Notebook: antibody Fv changes against a MazF family transcriptional regulator

The target was a MazF family transcriptional regulator from an unclassified member of Candidatus Altiarchaeales; the sequence may be one domain of it. MazF proteins are best known as RNA-cutting toxins of toxin-antitoxin systems.

Target sequence: MSTDYMQKDILLVKFPFTDFQGFKKRPVIVISNDEYNSKTLDLVVCAITSNLSYKDYSVLISNDDLDDGYLIKESLIKTSHIATISKRIVIKKIASLNDEKFKEVKENLRLLFKLSGADDKDTSQEGDD

The binder was an antibody Fv, a VH paired with a VL. Residues were numbered sequentially along each chain as shown, so the numbers follow no antibody scheme. Residues marked VH or VL are the binder's; the rest are the target's.

Starting design: VH: EVKLLESGPGLVQPSQTLSLTCTVSGFSYTNNVASWVRQPPGKGLEWIAAISSEGITKYNSALKSRLSINRDTSKSQVFLKMNSLQTEDTAIYFCTRELVFTMVFYWGPGTMVTVSS VL: DIQMTQSPPSLSASLGDKVTITCQASQDVDVFVAWYQQKPGKAPRQLIRYSADLELGTPSRFSGSGSGRDFSFSISNVASEDIASYYCLQVYRGYTFGAGTKLEIK

Computed backbone of the complex, before any changes:
């Protein structure tokens, strides 16, 4: 089994249907850090959707935001849709998000959980925990 | 701490309708599948009904004509109805919650239902 | 519905033995199989998810393997606390338990 999945990787995974008719392939982004990723059977991820009407706590991404790989459509990272998944349900890596865009993901997560951090660039919102 | 608790009638007569309620306390994730599983005395586990957070249902095909599962997300409750009870429906009935993406199930302690005249 | 054919229906083992239980799915269920332990009078406890991934708190002497239609569950170095019934569960399309395997220690 490959153990090389890294933070910011966009993966295609086997997501079970909630209509109980099997699974479909869904993209997710790895948000867990690489020490965690190398030592566990799991990854912590956020869901990705091509449905651009979703709003709060989302980050718009396109192919210009990738260091590697390719997305078929402009997509949203849904940072409030967090899951722990087994590496066994990963089909393949399809892309990697660049560092600049991943800063937006981290900021959305910080706001979602009301965290304060060293990377906080909005001082009016600092410490909003 | 997540806790599930089944409640039901205990003793019912044949041909009556079983009504069970599962209540979750603690925190609840909005994206979960709720299910009912039964176990007749001395026998194995049988999955009988499931309902998604969107309200999509799945029933054990052998029992489907007699079953109805529903949920009330505002009260964190899931309900099971089973029509036309027979003595073979005597079992412990468990409720479960599965967290989507994790394949992790929370189980209640079960409630005994005896179908007898 | 997908059937899960579990065998054997019962096992008798000595302490320290290795035992193996199998499940065969009637259709391809990929890796979407869990293994459960149930002690008398208790709710089932999940030991393994995704056919091979141990749950937190599951001793390393438990293992699982398989994908597609054929799945195995093993206990190495069987201990007295392992007396229980064991069930496979597919979650690929709906939900189906195997018939179960009772483990006794002789």
């Amino acid at each position: 089994m490959s153990t090389d999945y890294m933070q910011k990787d966009i993966l295609l995974v086997k997501f079970p249907f909630t209509d109980f008719q099997g699974f479909k392939k869904r993209p997710v982004i790895v948000i867990s850090n690489d020490e965690y990723n190398s030592k566990t059977l799991d990854l912590v991820v956020c869901a990705i959707t091509s449905n651009l009407s979703y709003k709060d706590y989302s980050v718009l991404i396109s192919n210009d935001d990738l260091d590697d790989g390719y997305l078929i459509k402009e997509s949203l990272i849904k940072t409030s849709h967090i899951a722990t998944i087994s590496k066994r349900i990963v089909i393949k890596k399809i892309a990697s998000l660049n560092d600049e865009k991943f800063k937006e993901v981290k900021e959305n997560l910080r706001l979602l959980f009301k965290l304060s951090g060293a990377d906080d660039k909005d001082t009016s919102q600092e410490g909003d925990d | 701490e997540v806790k599930l608790l089944e409640s039901g009638p205990g003793l019912v007569q044949p041909s009556q309708t079983l009504s069970l309620t599962c209540t979750v306390s603690g925190f609840s994730y909005t994206n979960n599948v709720a299910s009912w599983v039964r176990q007749p005395p001395g026998k194995g586990l049988e999955w009988i009904a499931a309902i998604s957070s969107e309200g999509i249902t799945k029933y054990n095909s052998a029992l489907k004509s007699r079953l109805s599962i529903n949920r009330d997300t505002s009260k964190s409750q899931v309900f099971l109805k089973m029509n036309s009870l027979q003595t073979e429906d005597t079992a412990i009935y468990f409720c479960t919650r599965e967290l989507v993406f994790t394949m992790v199930f929370y189980w209640g302690p079960g409630t005994m239902v005896t179908v007898s005249s | 519905d997908i059937q899960m054919t579990q065998s054997p229906p019962s096992l008798s083992a000595s302490l320290g033995d290795k035992v193996t239980i199998t499940c065969q799915a009637s259709q391809d269920v990929d890796v979407f199989v869990a293994w459960y332990q149930q002690k008398p009078g208790k709710a089932p406890r999940q030991l393994i998810r995704y056919s091979a991934d141990l749950e937190l708190g599951t001793p390393s002497r438990f293992s699982g393997s398989g994908s597609g239609r054929d799945f195995s569950f093993s206990i190495s170095n069987v201990a007295s606390e392992d007396i229980a019934s064991y069930y496979c569960l597919q979650v690929y399309r709906g939900y189906t338990f195997g018939a179960g395997t009772k483990l006794e220690i002789k």

Every structure was modelled, and every verdict on binding rests on a computed estimate of the interface, not on a measurement.

The site was largely greasy, with Phe15, Pro16, Phe20, Phe23 and Ile89 exposed to the binder. Charge sat around it: Lys14 and Arg88 were positive, Asp42 negative. In the starting model, VH lay mostly over Phe20 and Phe15. VL covered Arg88 and Ile89, paired VL Asp30 with Lys14 and VL Arg49 with Asp42, and reached Gln21 to Phe23 through CDR-L3. Each round below was compared with the baseline, meaning the best design so far.

1. Scored VH Lys58Arg + VH Phe101Asp + VL Ala52Trp. Verdict: a large predicted loss, and the baseline stayed as it was. VH Lys58 (CDR-H2) had rested on Phe20, VH Phe101 (CDR-H3) on Phe15 and Ala83, and VL Ala52 (CDR-L2) on Arg88. The model could not place the new side chains reliably, so their contacts are unknown. One likely contributor was the negative charge of VH Asp101, poorly suited to the non-polar surface that Phe101 had covered.

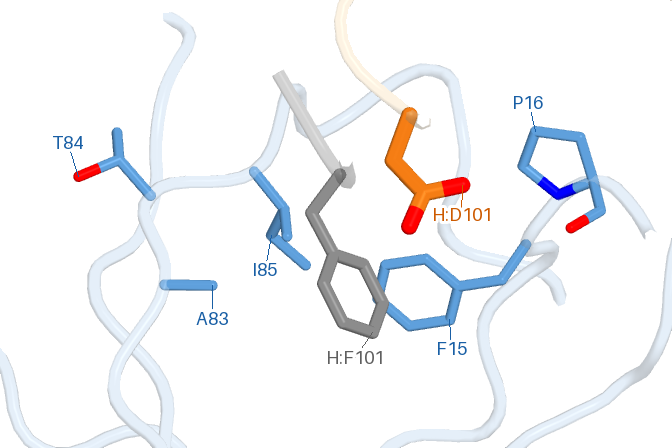
Close-up of VH Phe101Asp, old side chain gray, new one orange, with target residues Phe15, Pro16, Ala83, Thr84 and Ile85 in blue. The close-ups each come from a single predicted structure, whose polar contacts are dashed; only those that persist from model to model count as bonds in the text.

2. The VH Ser52Asn + VL Arg93Ser variant probably binds about as strongly as the baseline, which was kept. VH Ser52 (CDR-H2) had touched Thr18 and Phe20; VH Asn52 instead formed a side-chain hydrogen bond to the backbone of Thr18. VL Arg93 (CDR-L3) had bonded to the backbone of Gln21 and lain along that residue, while the shorter VL Ser93 bonded to the backbone of Phe20. VH Phe101 also gained contact with Pro16. One set of modest contacts seems to have been exchanged for another.

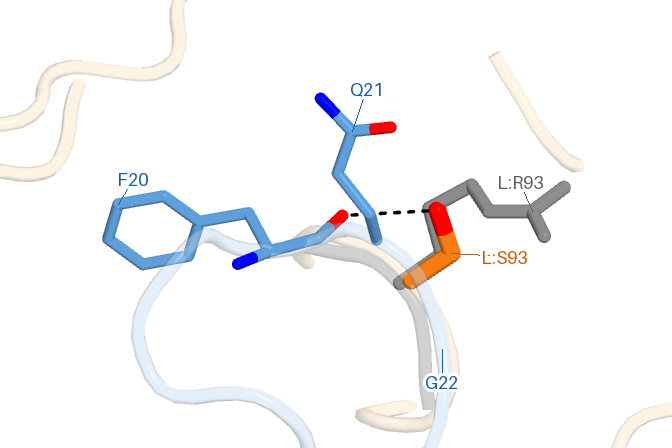
Close-up of VL Arg93Ser with target residues Phe20, Gln21 and Gly22.

3. Variant VH Phe101Asp + VL Phe32Tyr: predicted affinity, a large loss. Neither change was carried forward. VH Phe101 had sat on Phe15 and Ala83, and VL Phe32 (CDR-L1) on Lys14, Pro16 and Ile89. Neither replacement had a dependable modelled position. The acid at VH 101 again put charge where a greasy ring had been, which may have hurt, but the round cannot separate it from the added hydroxyl of VL Tyr32.

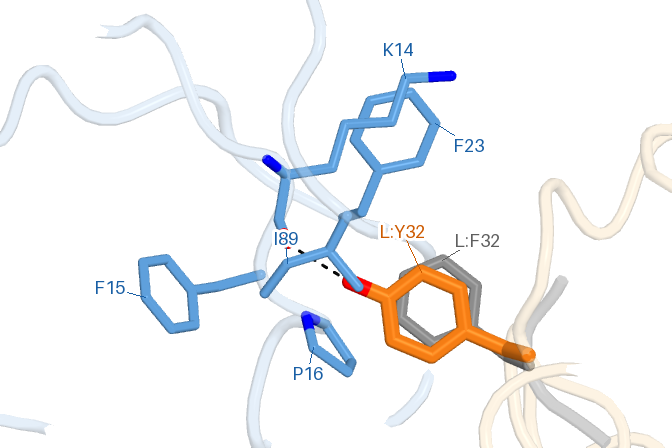
Close-up of VL Phe32Tyr with target residues Lys14, Phe15, Pro16, Phe23 and Ile89.

4. Logged VH Val100Ile + VL Tyr50Ser. Affinity for the target: worsened, by prediction, so the baseline did not move. VH Val100 (CDR-H3) had touched Phe15. VL Tyr50 (CDR-L2) had covered Ser86, Arg88 and Ile89 and also bonded to Arg88 through its own backbone. The new contacts could not be modelled with confidence. A probable factor was size: serine is too small to replace the broad aromatic cover of tyrosine.

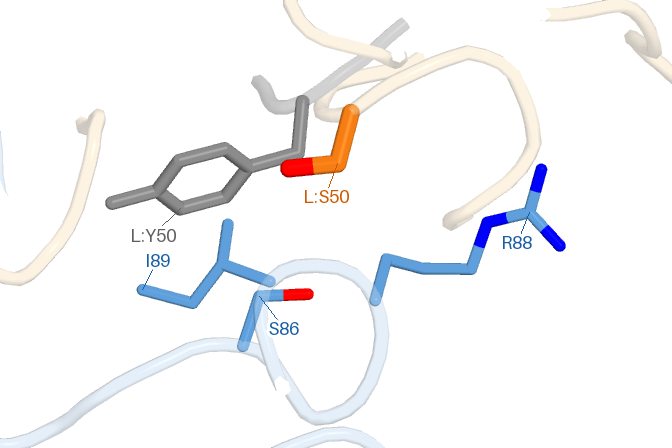
Close-up of VL Tyr50Ser with target residues Ser86, Arg88 and Ile89.

5. Entry: VH Ser52Asn + VH Phe101Ala, binder against the target, a predicted improvement on the running best. Both changes entered the baseline. VH Asn52 again held the backbone of Thr18 through its side chain. VH Ala101 kept contact with Phe15 but gave up Ala83, and VH Val33 (CDR-H1) gained Thr18. The salt bridge from VL Arg49 to Asp42 and the backbone pairing of VL Gly94 with Phe20 disappeared from the model. The smaller alanine may have let CDR-H3 settle more easily, though the pair was not tested apart.

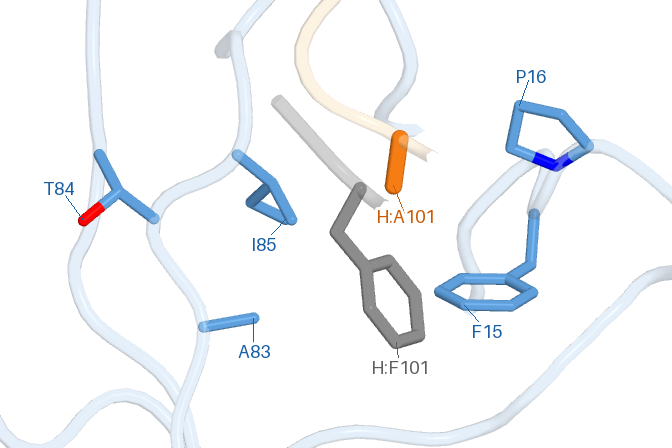
Close-up of VH Phe101Ala with target residues Phe15, Pro16, Ala83, Thr84 and Ile85.

6. Scored VL Asp30Ser + VL Ala52Val. Verdict: a predicted loss; the baseline was retained. VL Asp30 (CDR-L1) had made a salt bridge with Lys14, and VL Ser30 kept only a hydrogen bond. VL Val52 made slighter contact with Arg88 than VL Ala52 had. VL Asp53 gained a salt bridge with Arg88 and the VL Gly94 pairing with Phe20 returned, but VL Tyr50 lost its backbone bond to Arg88. Losing the negative charge opposite Lys14 is a reasonable partial explanation.

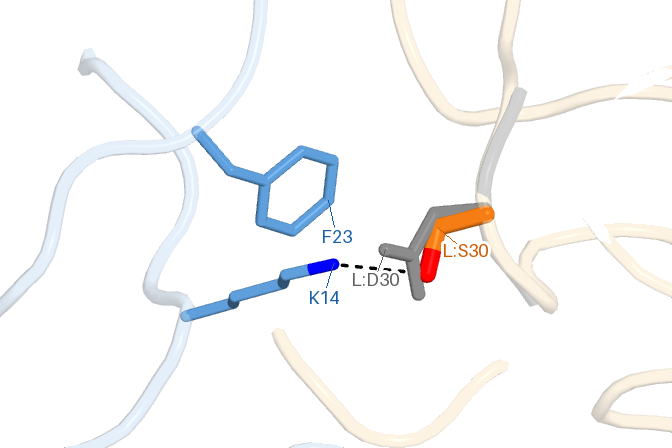
Close-up of VL Asp30Ser with target residues Lys14 and Phe23.

7. The VH Ala101Ile + VL Asp30Arg variant probably binds far less strongly, and it was set aside. VH Ala101 had touched Phe15, while VL Asp30 had paired with Lys14. No reliable placement came out for either new side chain. Arginine at VL 30 would bring a positive charge towards a positive lysine, a likely source of repulsion. The share due to the bulkier VH Ile101 remains open.

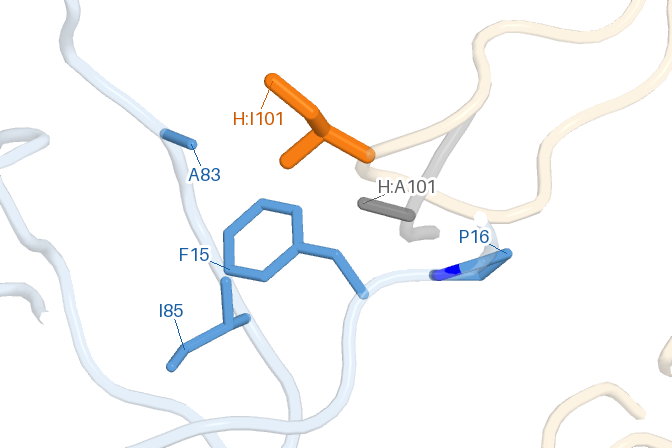
Close-up of VH Ala101Ile with target residues Phe15, Pro16, Ala83 and Ile85.

8. Variant VH Lys58Leu + VL Phe32Tyr: predicted affinity, a loss. The baseline stood. VH Leu58 still lay on Phe20, as VH Lys58 had. VL Phe32 had by now been resting on Phe23, and VL Tyr32 touched both Phe23 and Ile89. Elsewhere VH Asn52 gained Phe20 and VH Val100 exchanged Thr18 for Pro16, while VH Val33 lost Thr18 and VH Ile56 moved from Phe20 to Thr18. These contacts do not explain the result.

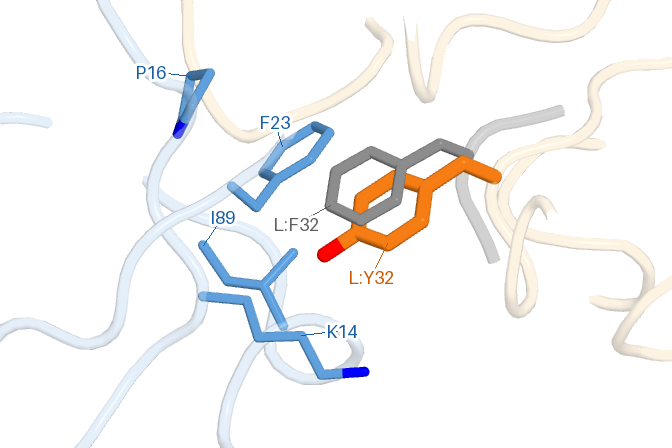
Close-up of VL Phe32Tyr with target residues Lys14, Pro16, Phe23 and Ile89.

9. Logged VL Ala52Asp + VL Gly94Ile. Affinity for the target: worsened, as predicted by the model, and neither change was kept. VL Asp52 formed a salt bridge with Arg88, where VL Ala52 had simply rested on it. VL Ile94 (CDR-L3) paired backbone to backbone with Phe20, which VL Gly94 had only grazed. Against that, VL Ser51 lost its hydrogen bond to Arg88, and VH Val33 and VH Val100 both lost Thr18. The new salt bridge may simply have displaced a useful bond to the same arginine.

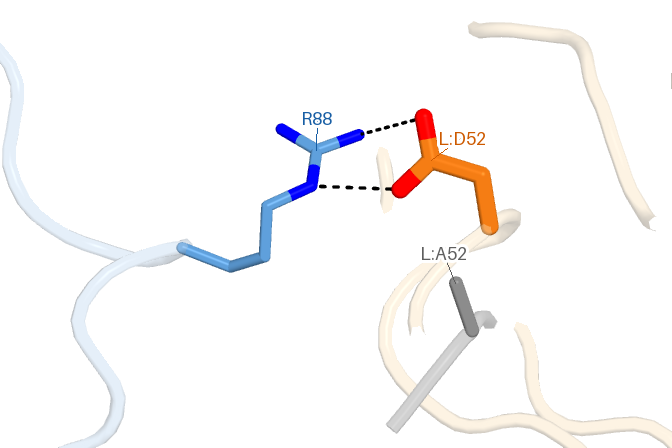
Close-up of VL Ala52Asp with target residue Arg88.

10. Entry: VL Asp30Ser + VL Phe32Tyr, binder against the target, a large predicted regression from the running best. The baseline was unchanged. Both positions lie in CDR-L1. VL Asp30 had held Lys14 by a salt bridge, and VL Phe32 had rested on Phe23. The model gave no dependable position for either replacement. Serine carries no charge to answer Lys14, which probably contributed, but the two changes cannot be told apart here.

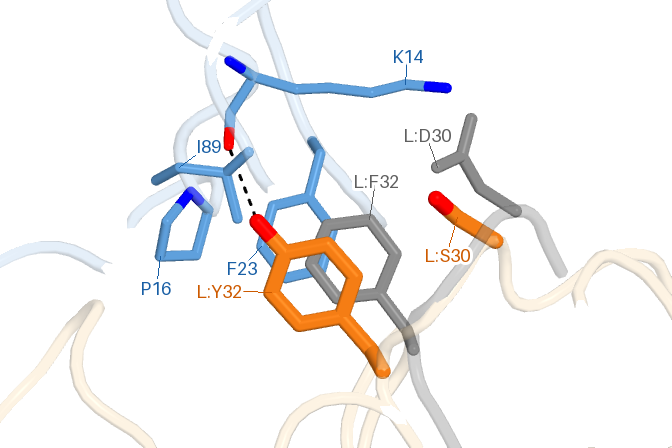
Close-up of VL Phe32Tyr and VL Asp30Ser with target residues Lys14, Pro16, Phe23 and Ile89.

11. Scored VL Tyr92Phe + VL Arg93Lys. Verdict: a predicted gain, and both changes joined the baseline. VL Phe92 (CDR-L3) kept everything VL Tyr92 had: backbone pairing with Gly22 and contact with Gly22 and Phe23. VL Lys93 still lay along Gln21 but lost the hydrogen bonds VL Arg93 had made there. VH Asn52 added a hydrogen bond to Thr18. The contacts do not clearly account for the gain, although the loss of a hydroxyl beside greasy Phe23 at least did no visible harm.

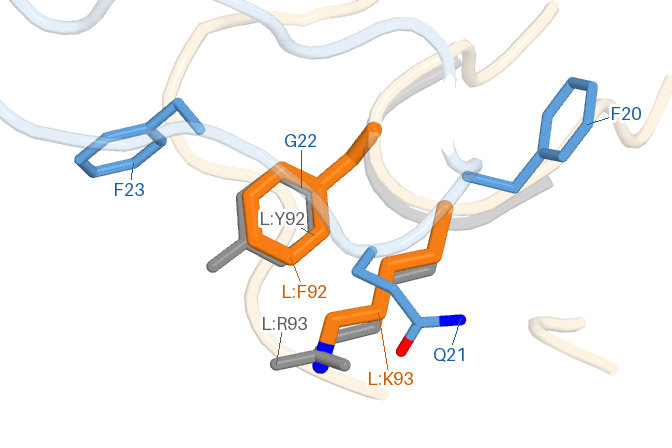
Close-up of VL Tyr92Phe and VL Arg93Lys with target residues Phe20, Gln21, Gly22 and Phe23.

12. The VH Asn52Gln + VL Asp30Trp + VL Phe92Glu variant probably binds far less strongly, so the baseline held. VH Gln52 lost the Thr18 hydrogen bonds of VH Asn52 and lay on Phe20. VL Trp30 spread over Lys14, Ile89, Val90 and Ile91 but had no salt bridge to offer. VL Glu92 bonded through its side chain to the backbone of Phe23, yet lost the backbone pairing with Gly22. Wider greasy contact apparently did not make up for the polar bonds given up.

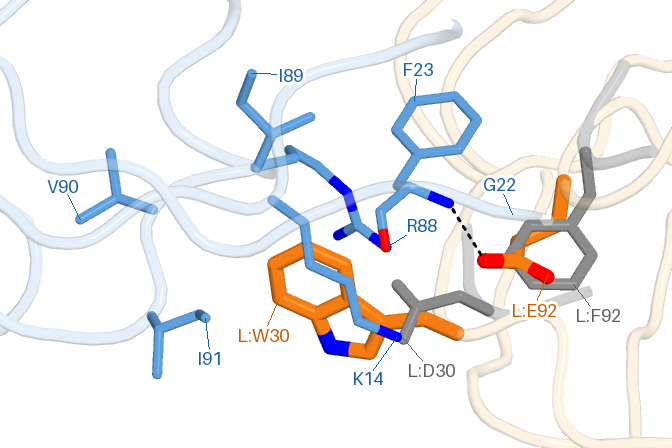
Close-up of VL Asp30Trp and VL Phe92Glu with target residues Lys14, Gly22, Phe23, Arg88, Ile89, Val90 and Ile91.

13. Variant VH Thr102Ile + VH Val104Ile + VL Glu55Met: predicted affinity, a gain. All three changes were carried forward. VH Thr102 (CDR-H3) had touched Thr84; VH Ile102 reached Asp42, Thr84 and Ile85. VH 104 and VL 55 had no steady target contact before or after. VH Ala101 gained Ile85 and a backbone pairing with Ser86, while VH Asn52 shifted from Thr18 towards Phe20. The larger, greasier VH Ile102 plausibly helped by covering more surface, but it was not tested alone.

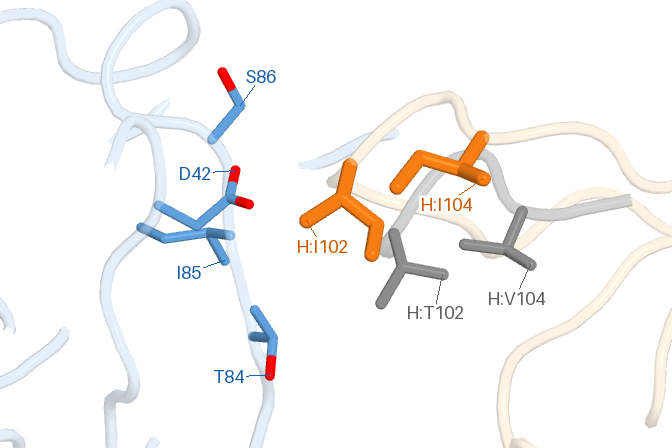
Close-up of VH Thr102Ile and VH Val104Ile with target residues Asp42, Thr84, Ile85 and Ser86.

14. Logged VH Val100Lys + VL Arg49Ser + VL Ser51Ile. Affinity for the target: worsened, on the model's estimate, and the baseline remained. VH Lys100 touched Thr18 as well as the Pro16 that VH Val100 had covered. VL Ser49, a framework position, lost the salt bridge of VL Arg49 with Asp42, and VL Ile51 lost the hydrogen bond of VL Ser51 to Arg88. VH Ala101 also came off Phe15. The loss of polar partners for two charged target residues is the likeliest reason.

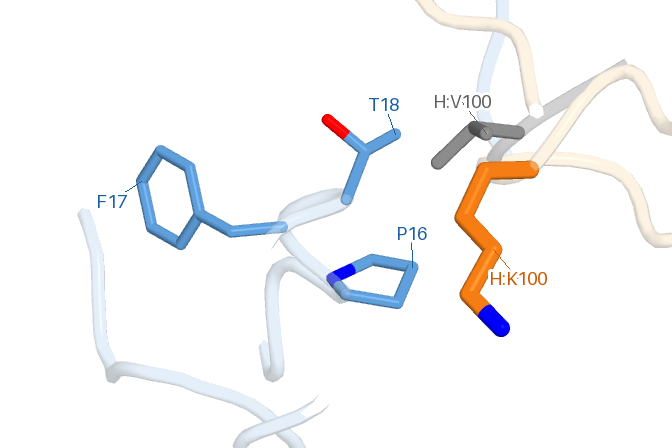
Close-up of VH Val100Lys with target residues Pro16, Phe17 and Thr18.

15. Entry: VH Tyr29Ser + VH Ile102Tyr + VL Tyr50Asn, binder against the target, a large predicted regression from the running best. None of the three was kept. VH Tyr29 (CDR-H1) had only brushed Thr84, and VH Ser29 made no steady contact. VH Tyr102 lost all that VH Ile102 had covered, and VH Ala101 lost Ile85 and its pairing with Ser86. VL Asn50 kept the backbone bond to Arg88 but not the side-chain cover over Ser86, Arg88 and Ile89. Reduced non-polar cover probably mattered, at one or both of these positions.

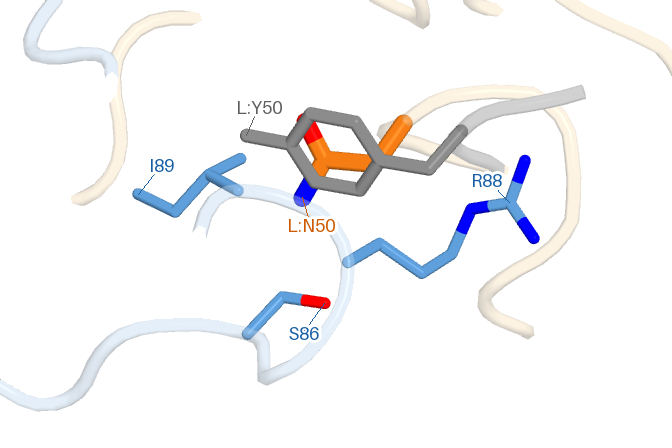
Close-up of VL Tyr50Asn with target residues Ser86, Arg88 and Ile89.

The overall best was therefore the design from round 13, predicted to bind far more strongly than the start. It carried VH Ser52Asn, Phe101Ala, Thr102Ile and Val104Ile, and VL Glu55Met, Tyr92Phe and Arg93Lys.

Final design: VH: EVKLLESGPGLVQPSQTLSLTCTVSGFSYTNNVASWVRQPPGKGLEWIAAINSEGITKYNSALKSRLSINRDTSKSQVFLKMNSLQTEDTAIYFCTRELVAIMIFYWGPGTMVTVSS VL: DIQMTQSPPSLSASLGDKVTITCQASQDVDVFVAWYQQKPGKAPRQLIRYSADLMLGTPSRFSGSGSGRDFSFSISNVASEDIASYYCLQVFKGYTFGAGTKLEIK

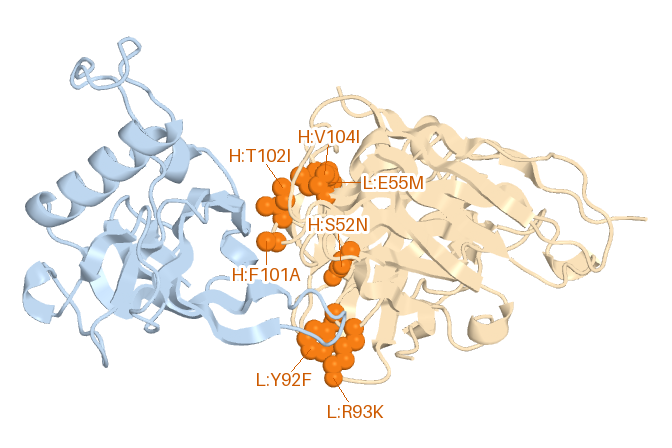
The whole final complex, target pale blue and binder pale orange, with the side chains that differ from the start shown as orange spheres.

What this target wants from a binder, so far as the predictions go, is greasy cover framed by matched charge. Changes always came in groups, so each lesson about a single position is tentative.

In VH, the predictions favor a small side chain at 101, near Phe15 and Ile85: alanine came with a gain, while aspartate and isoleucine appeared only in large losses. They favor isoleucine at 102, over Thr84 and Ile85, where tyrosine lost contact. Asparagine at 52 suits Thr18 and Phe20 better than glutamine seemed to. Valine at 100 and lysine at 58 are best left alone, since every replacement fell in a losing round.

In VL, the predictions favor an acid at 30 to answer Lys14; serine, arginine and tryptophan all came with losses. They favor phenylalanine at 32, with tyrosine in losing rounds each time, and tyrosine at 50 as a broad aromatic cover for Arg88 and Ile89. Alanine at 52 outlasted tryptophan, valine and aspartate. Arginine at 49 and serine at 51 appear worth keeping for Asp42 and Arg88. In CDR-L3, phenylalanine at 92 suits Phe23 and lysine at 93 is accepted beside Gln21.

What to avoid, on the same evidence, is acid against the Phe15 patch, positive charge facing Lys14, and small side chains in place of VL Tyr50. A new contact was no guarantee either: several losing variants gained one while giving up another.